Interviewer: What is the target?

Designer: It is a CHAP domain-containing protein from Bacillota, possibly just one domain of it. The binder is a nanobody.

Interviewer: The target's sequence is: MSTPIKKQQPNYHTKNNCTWYVHNKRNQTKRYLPSSFTDAKNWLNEAKRAGFATGKKPIAGSILQTSKGGGGYGHVAFVEKVNKNGSIKISEYNYNVRLGYGTRTLTKKQAAQYNYIY

The starting nanobody is: QVQLQESGGGLVQAGGSLRLSCAASGRTSILDAMGWFRKAPGKEREFVAAILLFIDDTYYADSVKGRFAFSRDNAKNTVYLQMNSLKPEDTAVYYCVAPLIAETPFDREEHYDYWGQGTQVTVSS

This is the structural model for those sequences.
């Protein structure tokens, strides 16, 4: 994967929100994001405008994104692993643990319901 | 691969303090978390604490909350566990642990891929 952002950017997202976590995780894995991304629901379009590749296929290191849920703000998570059967492991904040860290394994069918930012 | 080396164990009186160290070596850039388990005689290994390294989010077993605290030296890939107000029931071999992926819940042994050799902590009454 290649990112259009070449160096770490400040994280202005509210601490412990899903966007805050994913921005930090992308910094940690050197897959930087702009500081200008807003609510999770907007991230797909914001990423396209910023020059990121996007798609429906999960890839390790990519962002799972949806405009649904999150109390109207959407949700983002980090794809930790893609298994051979198409299931994925994701890490996230503020999904099952309010304002906290959690992981989920999604089936191939479940993973296909989301957008991915590369 | 990652190697974990504990140090700082020893004998201390009840009410005292110790600081455990865990130094990681090898491909440490892949580590997002580190933690501690302990094994007391006659007991199962139990979770003590974990930290998400890149955001310093910490998790503690209820039995140690408020008494144990993480700190770290970023330059040395080393985490420290400050253990205060020690009790005889804290007597155990303490193992530094690290996962390939920081999976929840943190208190399951099978979520940790790398284990140190352990350091003995003995708290006398």
């Amino acid at each position: 994967m290649s990112t259009p952002i070449k160096k770490q950017q400040p994280n202005y997202h509210t601490k412990n929100n899903c966007t805050w976590y994913v921005h930090n995780k992308r910094n940690q894995t050197k897959r930087y994001l702009p500081s200008s991304f807003t609510d999770a629901k907007n991230w797909l379009n914001e990423a396209k405008r910023a020059g990121f590749a996007t798609g429906k296929k999960p890839i390790a290191g990519s962002i799972l994104q949806t405009s649904k849920g999150g109390g109207g703000y959407g949700h983002v998570a980090f794809v930790e692993k893609v298994n051979k059967n198409g299931s994925i492991k994701i890490s996230e904040y503020n999904y099952n643990v309010r304002l906290g860290y959690g992981t989920r394994t999604l089936t191939k069918k479940q993973a296909a319901q989301y957008n991915y930012i590369y | 691969q990652v190697q974990l080396q504990e140090s700082g164990g020893g004998l201390v009186q009840a009410g005292g303090s110790l600081r455990l160290s865990c130094a990681a070596s090898g491909r440490t850039s892949i580590l997002d978390a580190m933690g501690w388990f302990r094994k007391a005689p006659g007991k199962e290994r139990e979770f003590v604490a974990a930290i998400l390294l890149f955001i310093d989010d910490t998790y503690y077993a209820d039995s140690v909350k408020g008494r144990f605290a993480f700190s770290r030296d970023n330059a040395k890939n080393t985490v420290y566990l400050q253990m205060n107000s020690l009790k005889p029931e804290d007597t155990a071999v303490y193992y530094c642990v690290a996962p390939l992926i920081a999976e929840t819940p943190f208190d399951r042994e099978e979520h940790y891929d790398y284990w140190g050799q352990g350091t003995q902590v003995t708290v006398s009454s």

Where is the site?

Designer: It spans the target's helical residues W20, Y21, N24, K25 and Q28, and its strand residues E80, K81, K89, Y93, Y101, G102 and T103. Numbering runs sequentially along each chain, with no antibody scheme. All structures and binding effects here come from computation rather than measurement. Each mutant is compared with the baseline, the best design so far.

Interviewer: What does F54N do in the nanobody's CDR2?

Designer: F54 lies against the target's Y21, N24, K25 and Q28. The mutant is expected to be a much weaker binder, and it cannot be placed reliably on the target. A small amide probably cannot replace the broad ring covering those side chains.

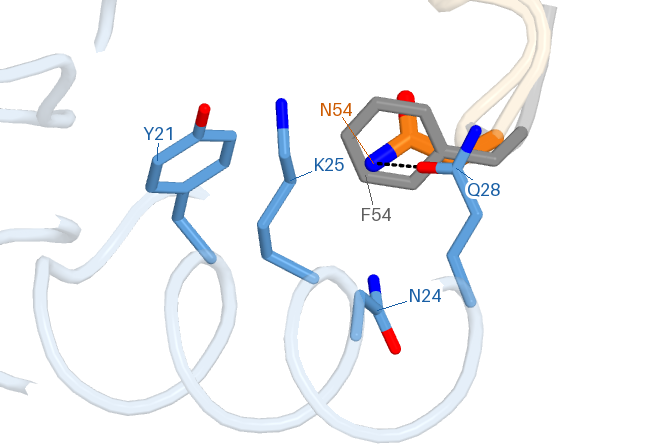
F54N near the target's Y21, N24, K25 and Q28, with the old side chain gray, the new one orange and target residues blue. Each close-up shows one of several predicted models, with close polar atoms joined by dashes; the text follows the consensus of the predictions, so the two can differ.

Interviewer: And P99V, in CDR3?

Designer: P99 makes no consistent contact with the target. Even so, predicted binding is sharply reduced, and the binding position becomes uncertain. Contacts don't explain this; proline's rigid backbone may help shape the loop.

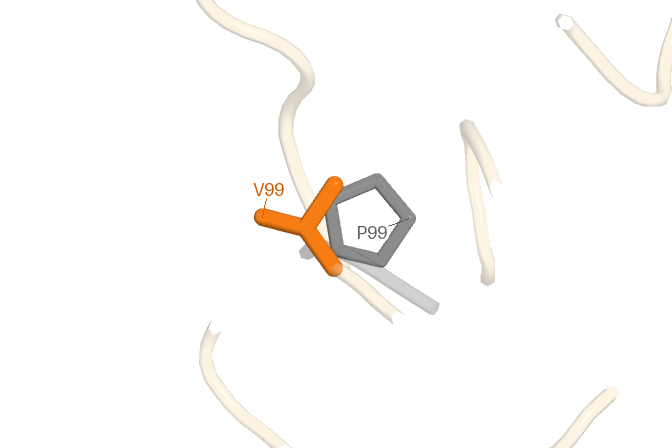
P99V, with no target residue close enough to be drawn.

Interviewer: What about F54L?

Designer: This swaps the ring resting on the target's Y21, N24, K25 and Q28 for a branched hydrocarbon. It is expected to hurt badly, and no dependable complex emerges. Hydrophobicity alone seems insufficient, so the flat shape may matter.

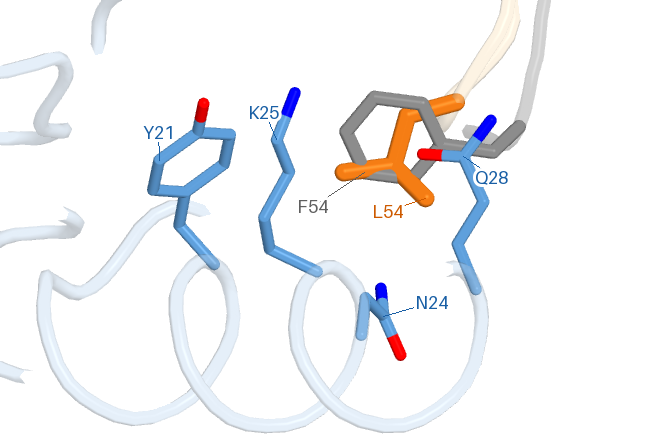
F54L beside the target's Y21, N24, K25 and Q28.

Interviewer: How do I101E and A102F fare together in CDR3?

Designer: The binder's I101 touches the target's E80 and K81, while A102 nestles against the target's Y101 and forms a backbone hydrogen bond with it. Predicted binding is greatly reduced, with no trustworthy placement. Glutamate might repel E80, or phenylalanine might crowd Y101, but the effects can't be separated.

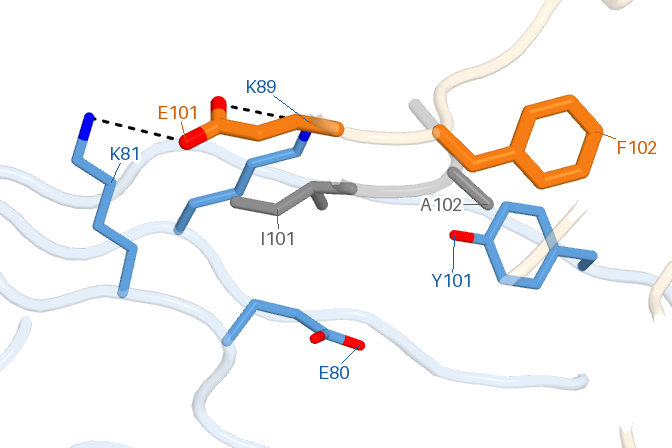
I101E and A102F with the target's E80, K81, K89 and Y101.

Interviewer: Suppose the substitution is I101P?

Designer: That again replaces the isoleucine leaning on the target's E80 and K81. A far weaker binder is expected, and its orientation is unresolved. Proline may lose isoleucine's reach or bend the backbone just before the binder's hydrogen-bonding A102.

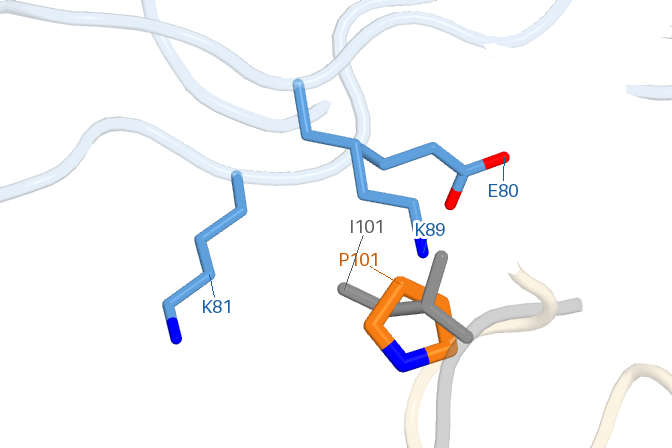
I101P near the target's E80, K81 and K89.

Interviewer: What happens with I55L in CDR2 plus E103D in CDR3?

Designer: I55 sits against the target's W20, N24 and Y93, and E103 forms a salt bridge with its K89. Predicted binding is improved, so this becomes the baseline. L55 keeps those neighbors and adds the target's Y21. D103 keeps the bridge, presses against K89 and hydrogen-bonds to the target's T103. Meanwhile, the binder's F54 loses contact with Y21, N24 and K25. Leucine may fit the aromatic patch better, or the shorter acid may sit more snugly; neither can be credited alone.

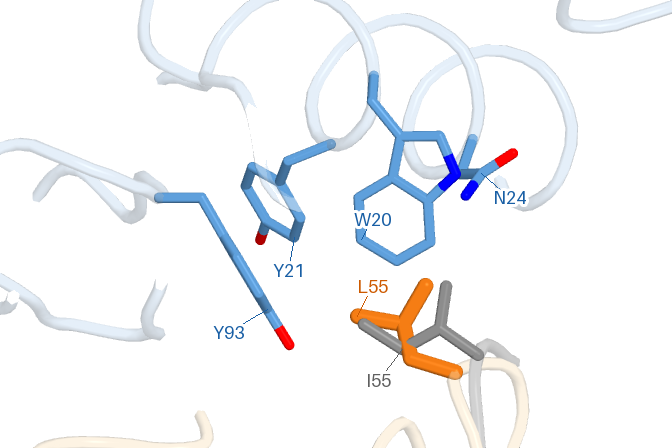
I55L with the target's W20, Y21, N24 and Y93.

Interviewer: How about F106W in CDR3?

Designer: F106 rests on the target's Y101. This substitution is expected to hurt severely, and the model settles on no reliable arrangement. Tryptophan is aromatic too, but its larger ring system may not fit.

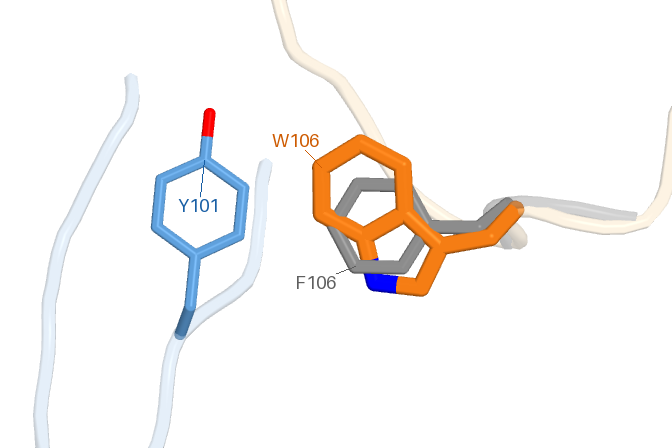
F106W laid onto the earlier design's pose, beside the target's Y101.

Interviewer: And A102P?

Designer: The binder's A102 touches the target's Y101 and makes a backbone hydrogen bond to it. The mutant is expected to be a weaker binder. Proline preserves both interactions, though the neighboring D103 loses its close packing with the target's K89. Restricting the backbone may shift the loop.

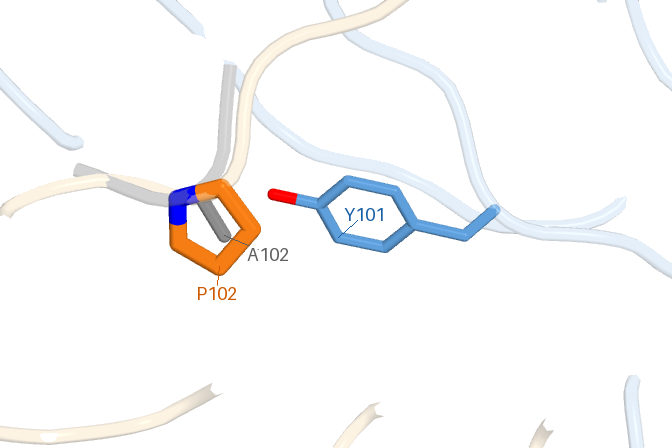
A102P next to the target's Y101.

Interviewer: What does L52I do in CDR2?

Designer: L52 also lies against the target's Y101. The change is expected to help, and it joins the baseline. I52 keeps that contact, and the binder's F54 regains the target's Y21, N24 and K25, although D103 loses its packing with K89. Branching nearer the backbone may position CDR2 better.

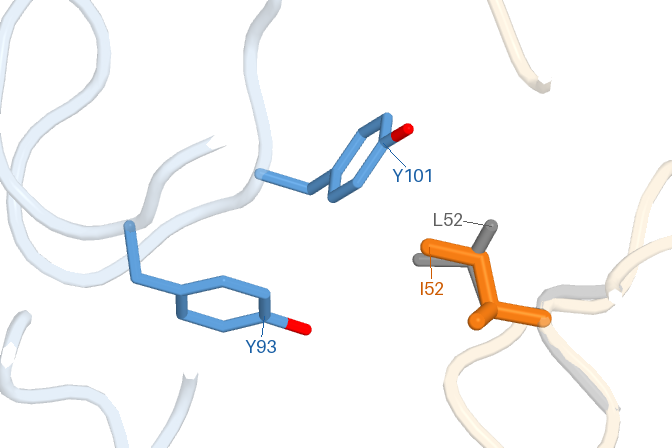
L52I with the target's Y93 and Y101.

Interviewer: With I52 in place, what about A102P?

Designer: The alanine still supplies packing and a backbone hydrogen bond to the target's Y101. Predicted binding is again reduced. Proline retains both, but the binder's T104 loses contact with the target's G102 and a backbone hydrogen bond to T103. That also suggests a disturbance further along the loop.

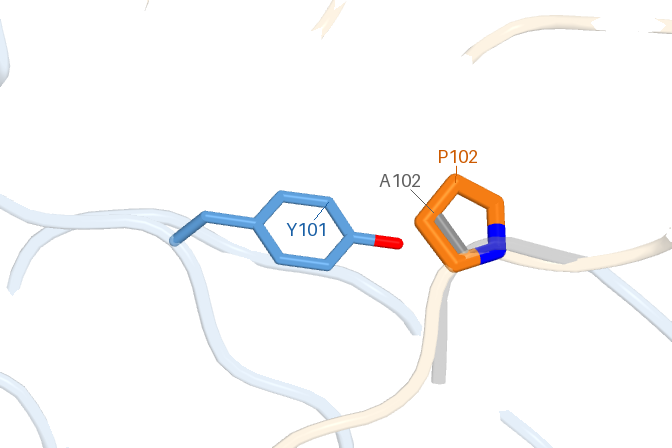
A102P in the I52 background, beside the target's Y101.

Interviewer: And D57N, in CDR2?

Designer: D57 hydrogen-bonds to the target's Y93. Here a weaker binder is expected. N57 still makes the bond, so the contacts alone don't account for it. A charged carboxylate may accept the tyrosine's hydrogen bond more strongly than a neutral amide.

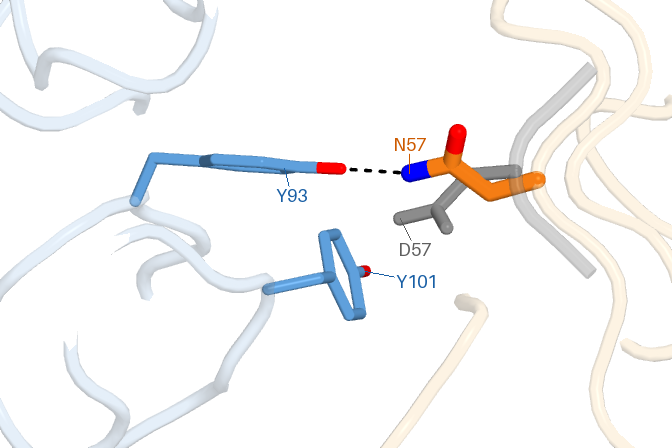
D57N near the target's Y93 and Y101.

Interviewer: What if A102P is paired with D107R in CDR3?

Designer: A102 has its contact and backbone bond with the target's Y101, while D107 has no stable target partner. The pair is expected to hurt. P102 keeps alanine's interactions, and R107 finds no partner either. The binder's Y59 gains a hydrogen bond to Y101's backbone, its D32 moves away from the like-charged target E80, and its I101 loses the target's K81. Proline alone is already unfavorable, so arginine's own effect is unclear.

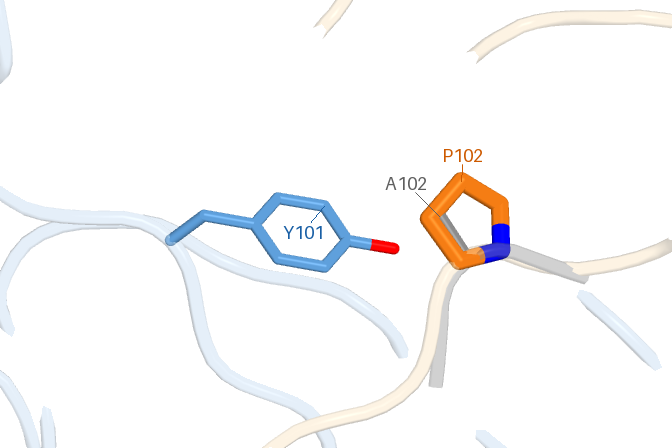
A102P from the paired mutant, with the target's Y101.

Interviewer: What does D103N do?

Designer: The binder's D103 forms a salt bridge with the target's K89 and a hydrogen bond with its T103. Predicted binding is reduced by a wide margin. N103 manages only a hydrogen bond to K89. Since the two side chains are nearly the same size, the negative charge probably matters.

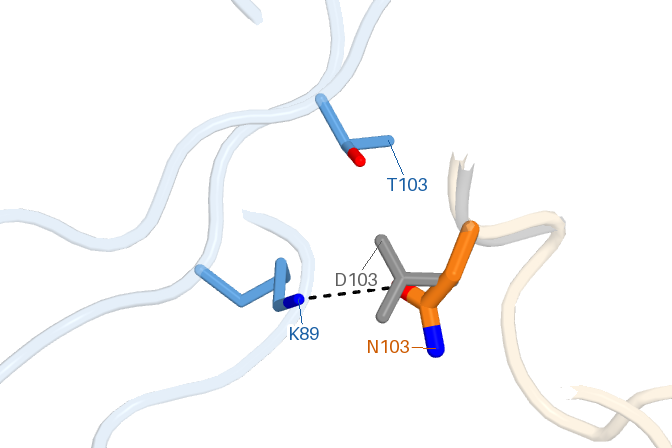
D103N with the target's K89 and T103.

Interviewer: How does Y59H fare in CDR2?

Designer: Y59 only grazes the target's Y93 and Y101. This mutant is expected to be a stronger binder and becomes the baseline. H59 makes no lasting target contact, and the binder's D32 no longer sits close to the target's E80. Easing that repulsion might contribute, but the contacts offer no direct explanation.

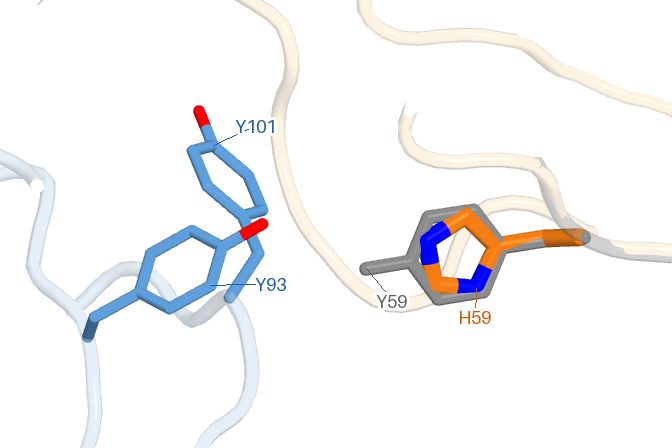
Y59H near the target's Y93 and Y101.

Interviewer: And T104R in CDR3?

Designer: T104 lies along the target's Y101 and G102 and hydrogen-bonds with its T103 through both backbone and side chain. Arginine is expected to hurt greatly, and the complex can't be modelled with confidence. A long, positive side chain probably disrupts this close fit, and might repel the target's nearby K89.

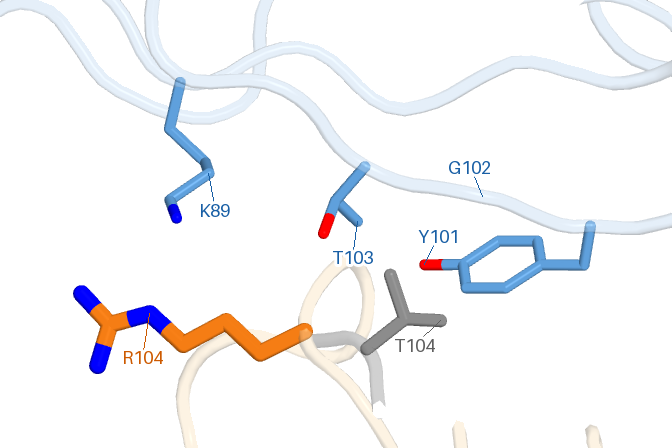
T104R laid onto the earlier design's pose, with the target's K89, Y101, G102 and T103.

Interviewer: What about F54S?

Designer: In this baseline, F54 covers the target's N24, K25 and Q28. With serine, predicted binding is heavily reduced, and no clear binding position remains. Such a small side chain presumably leaves the helical surface uncovered.

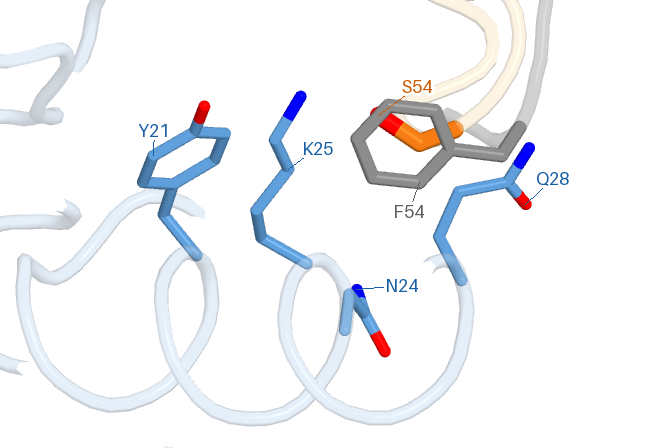
F54S laid onto the earlier design's pose, near the target's Y21, N24, K25 and Q28.

Interviewer: And F54W?

Designer: It puts a larger ring system where phenylalanine meets the target's N24, K25 and Q28. The mutant is expected to be a much weaker binder. W54 keeps those contacts and reaches Y21, but the binder's L55 loses N24. The extra bulk may displace that neighbor, so touching more of the target need not mean fitting better.

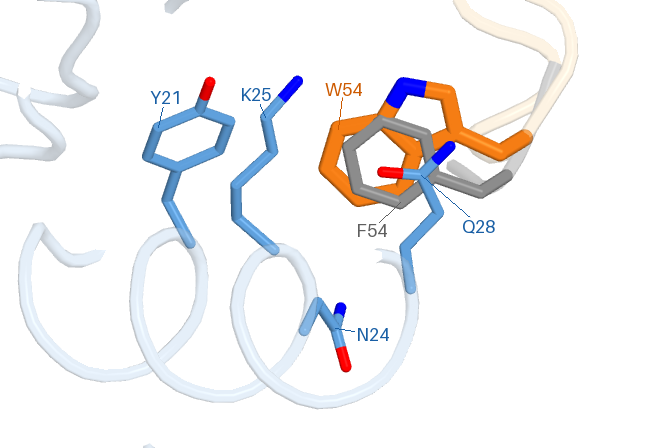
F54W with the target's Y21, N24, K25 and Q28.

Interviewer: What happens with D32Q in CDR1 together with F54D?

Designer: D32 has a salt bridge to the target's K25 and a hydrogen bond to its Q28, and F54 rests on N24, K25 and Q28. Predicted binding is drastically reduced. Q32 merely brushes the target's K25 and E80, D54 touches only Q28, and the binder's L55 loses N24. Losing the bridge, the ring or both could be responsible.

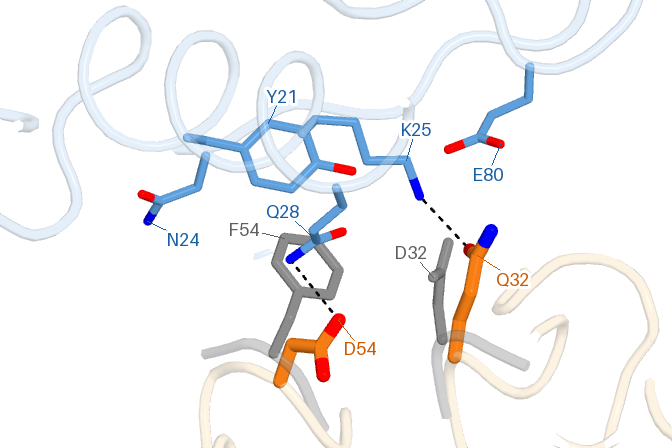
F54D and D32Q with the target's Y21, N24, K25, Q28 and E80.

Interviewer: Which design comes out best overall?

Designer: The one carrying L52I, I55L, Y59H and E103D. It is expected to be a much stronger binder than the starting nanobody, and its interface is predicted with confidence.

Its sequence is: QVQLQESGGGLVQAGGSLRLSCAASGRTSILDAMGWFRKAPGKEREFVAAIILFLDDTHYADSVKGRFAFSRDNAKNTVYLQMNSLKPEDTAVYYCVAPLIADTPFDREEHYDYWGQGTQVTVSS

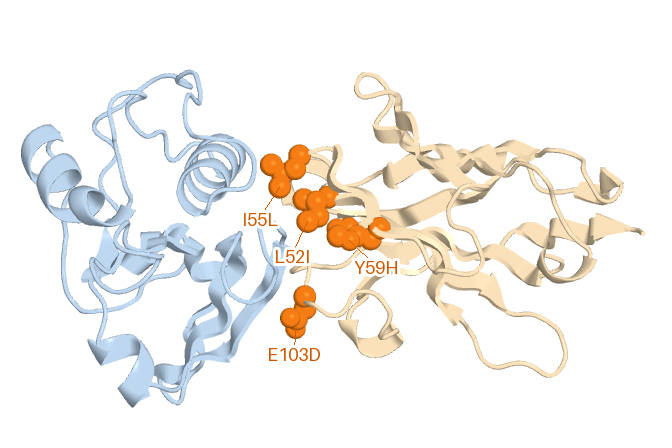
The whole final complex, with the target pale blue, the binder pale orange and side chains that differ from the start as orange spheres.

Interviewer: So what does this target want from a binder?

Designer: The predictions favor closely fitted hydrophobic groups supported by acidic ones. On the helical side, they favor phenylalanine at binder position 54, since smaller, polar and larger replacements all fare poorly. Beside it, L55 fills the patch formed by the target's W20, Y21, N24 and Y93, though its benefit is seen only together with D103.

On the strands, the target's Y101 is surrounded by the binder's I52, A102 and F106. The binder's compact T104 hydrogen-bonds to the target's T103, and its I101 rests on E80 and K81. Acids are favored at binder position 103, facing K89, and at 57, facing Y93. The binder's D32 pairs with K25, although it is never changed alone. Away from steady contact, proline is favored at 99, and histidine over tyrosine at 59.

The predictions argue against neutralizing the binder's D57 or D103, putting tryptophan at 54 or 106 or arginine at 104, and introducing proline at 101 or 102.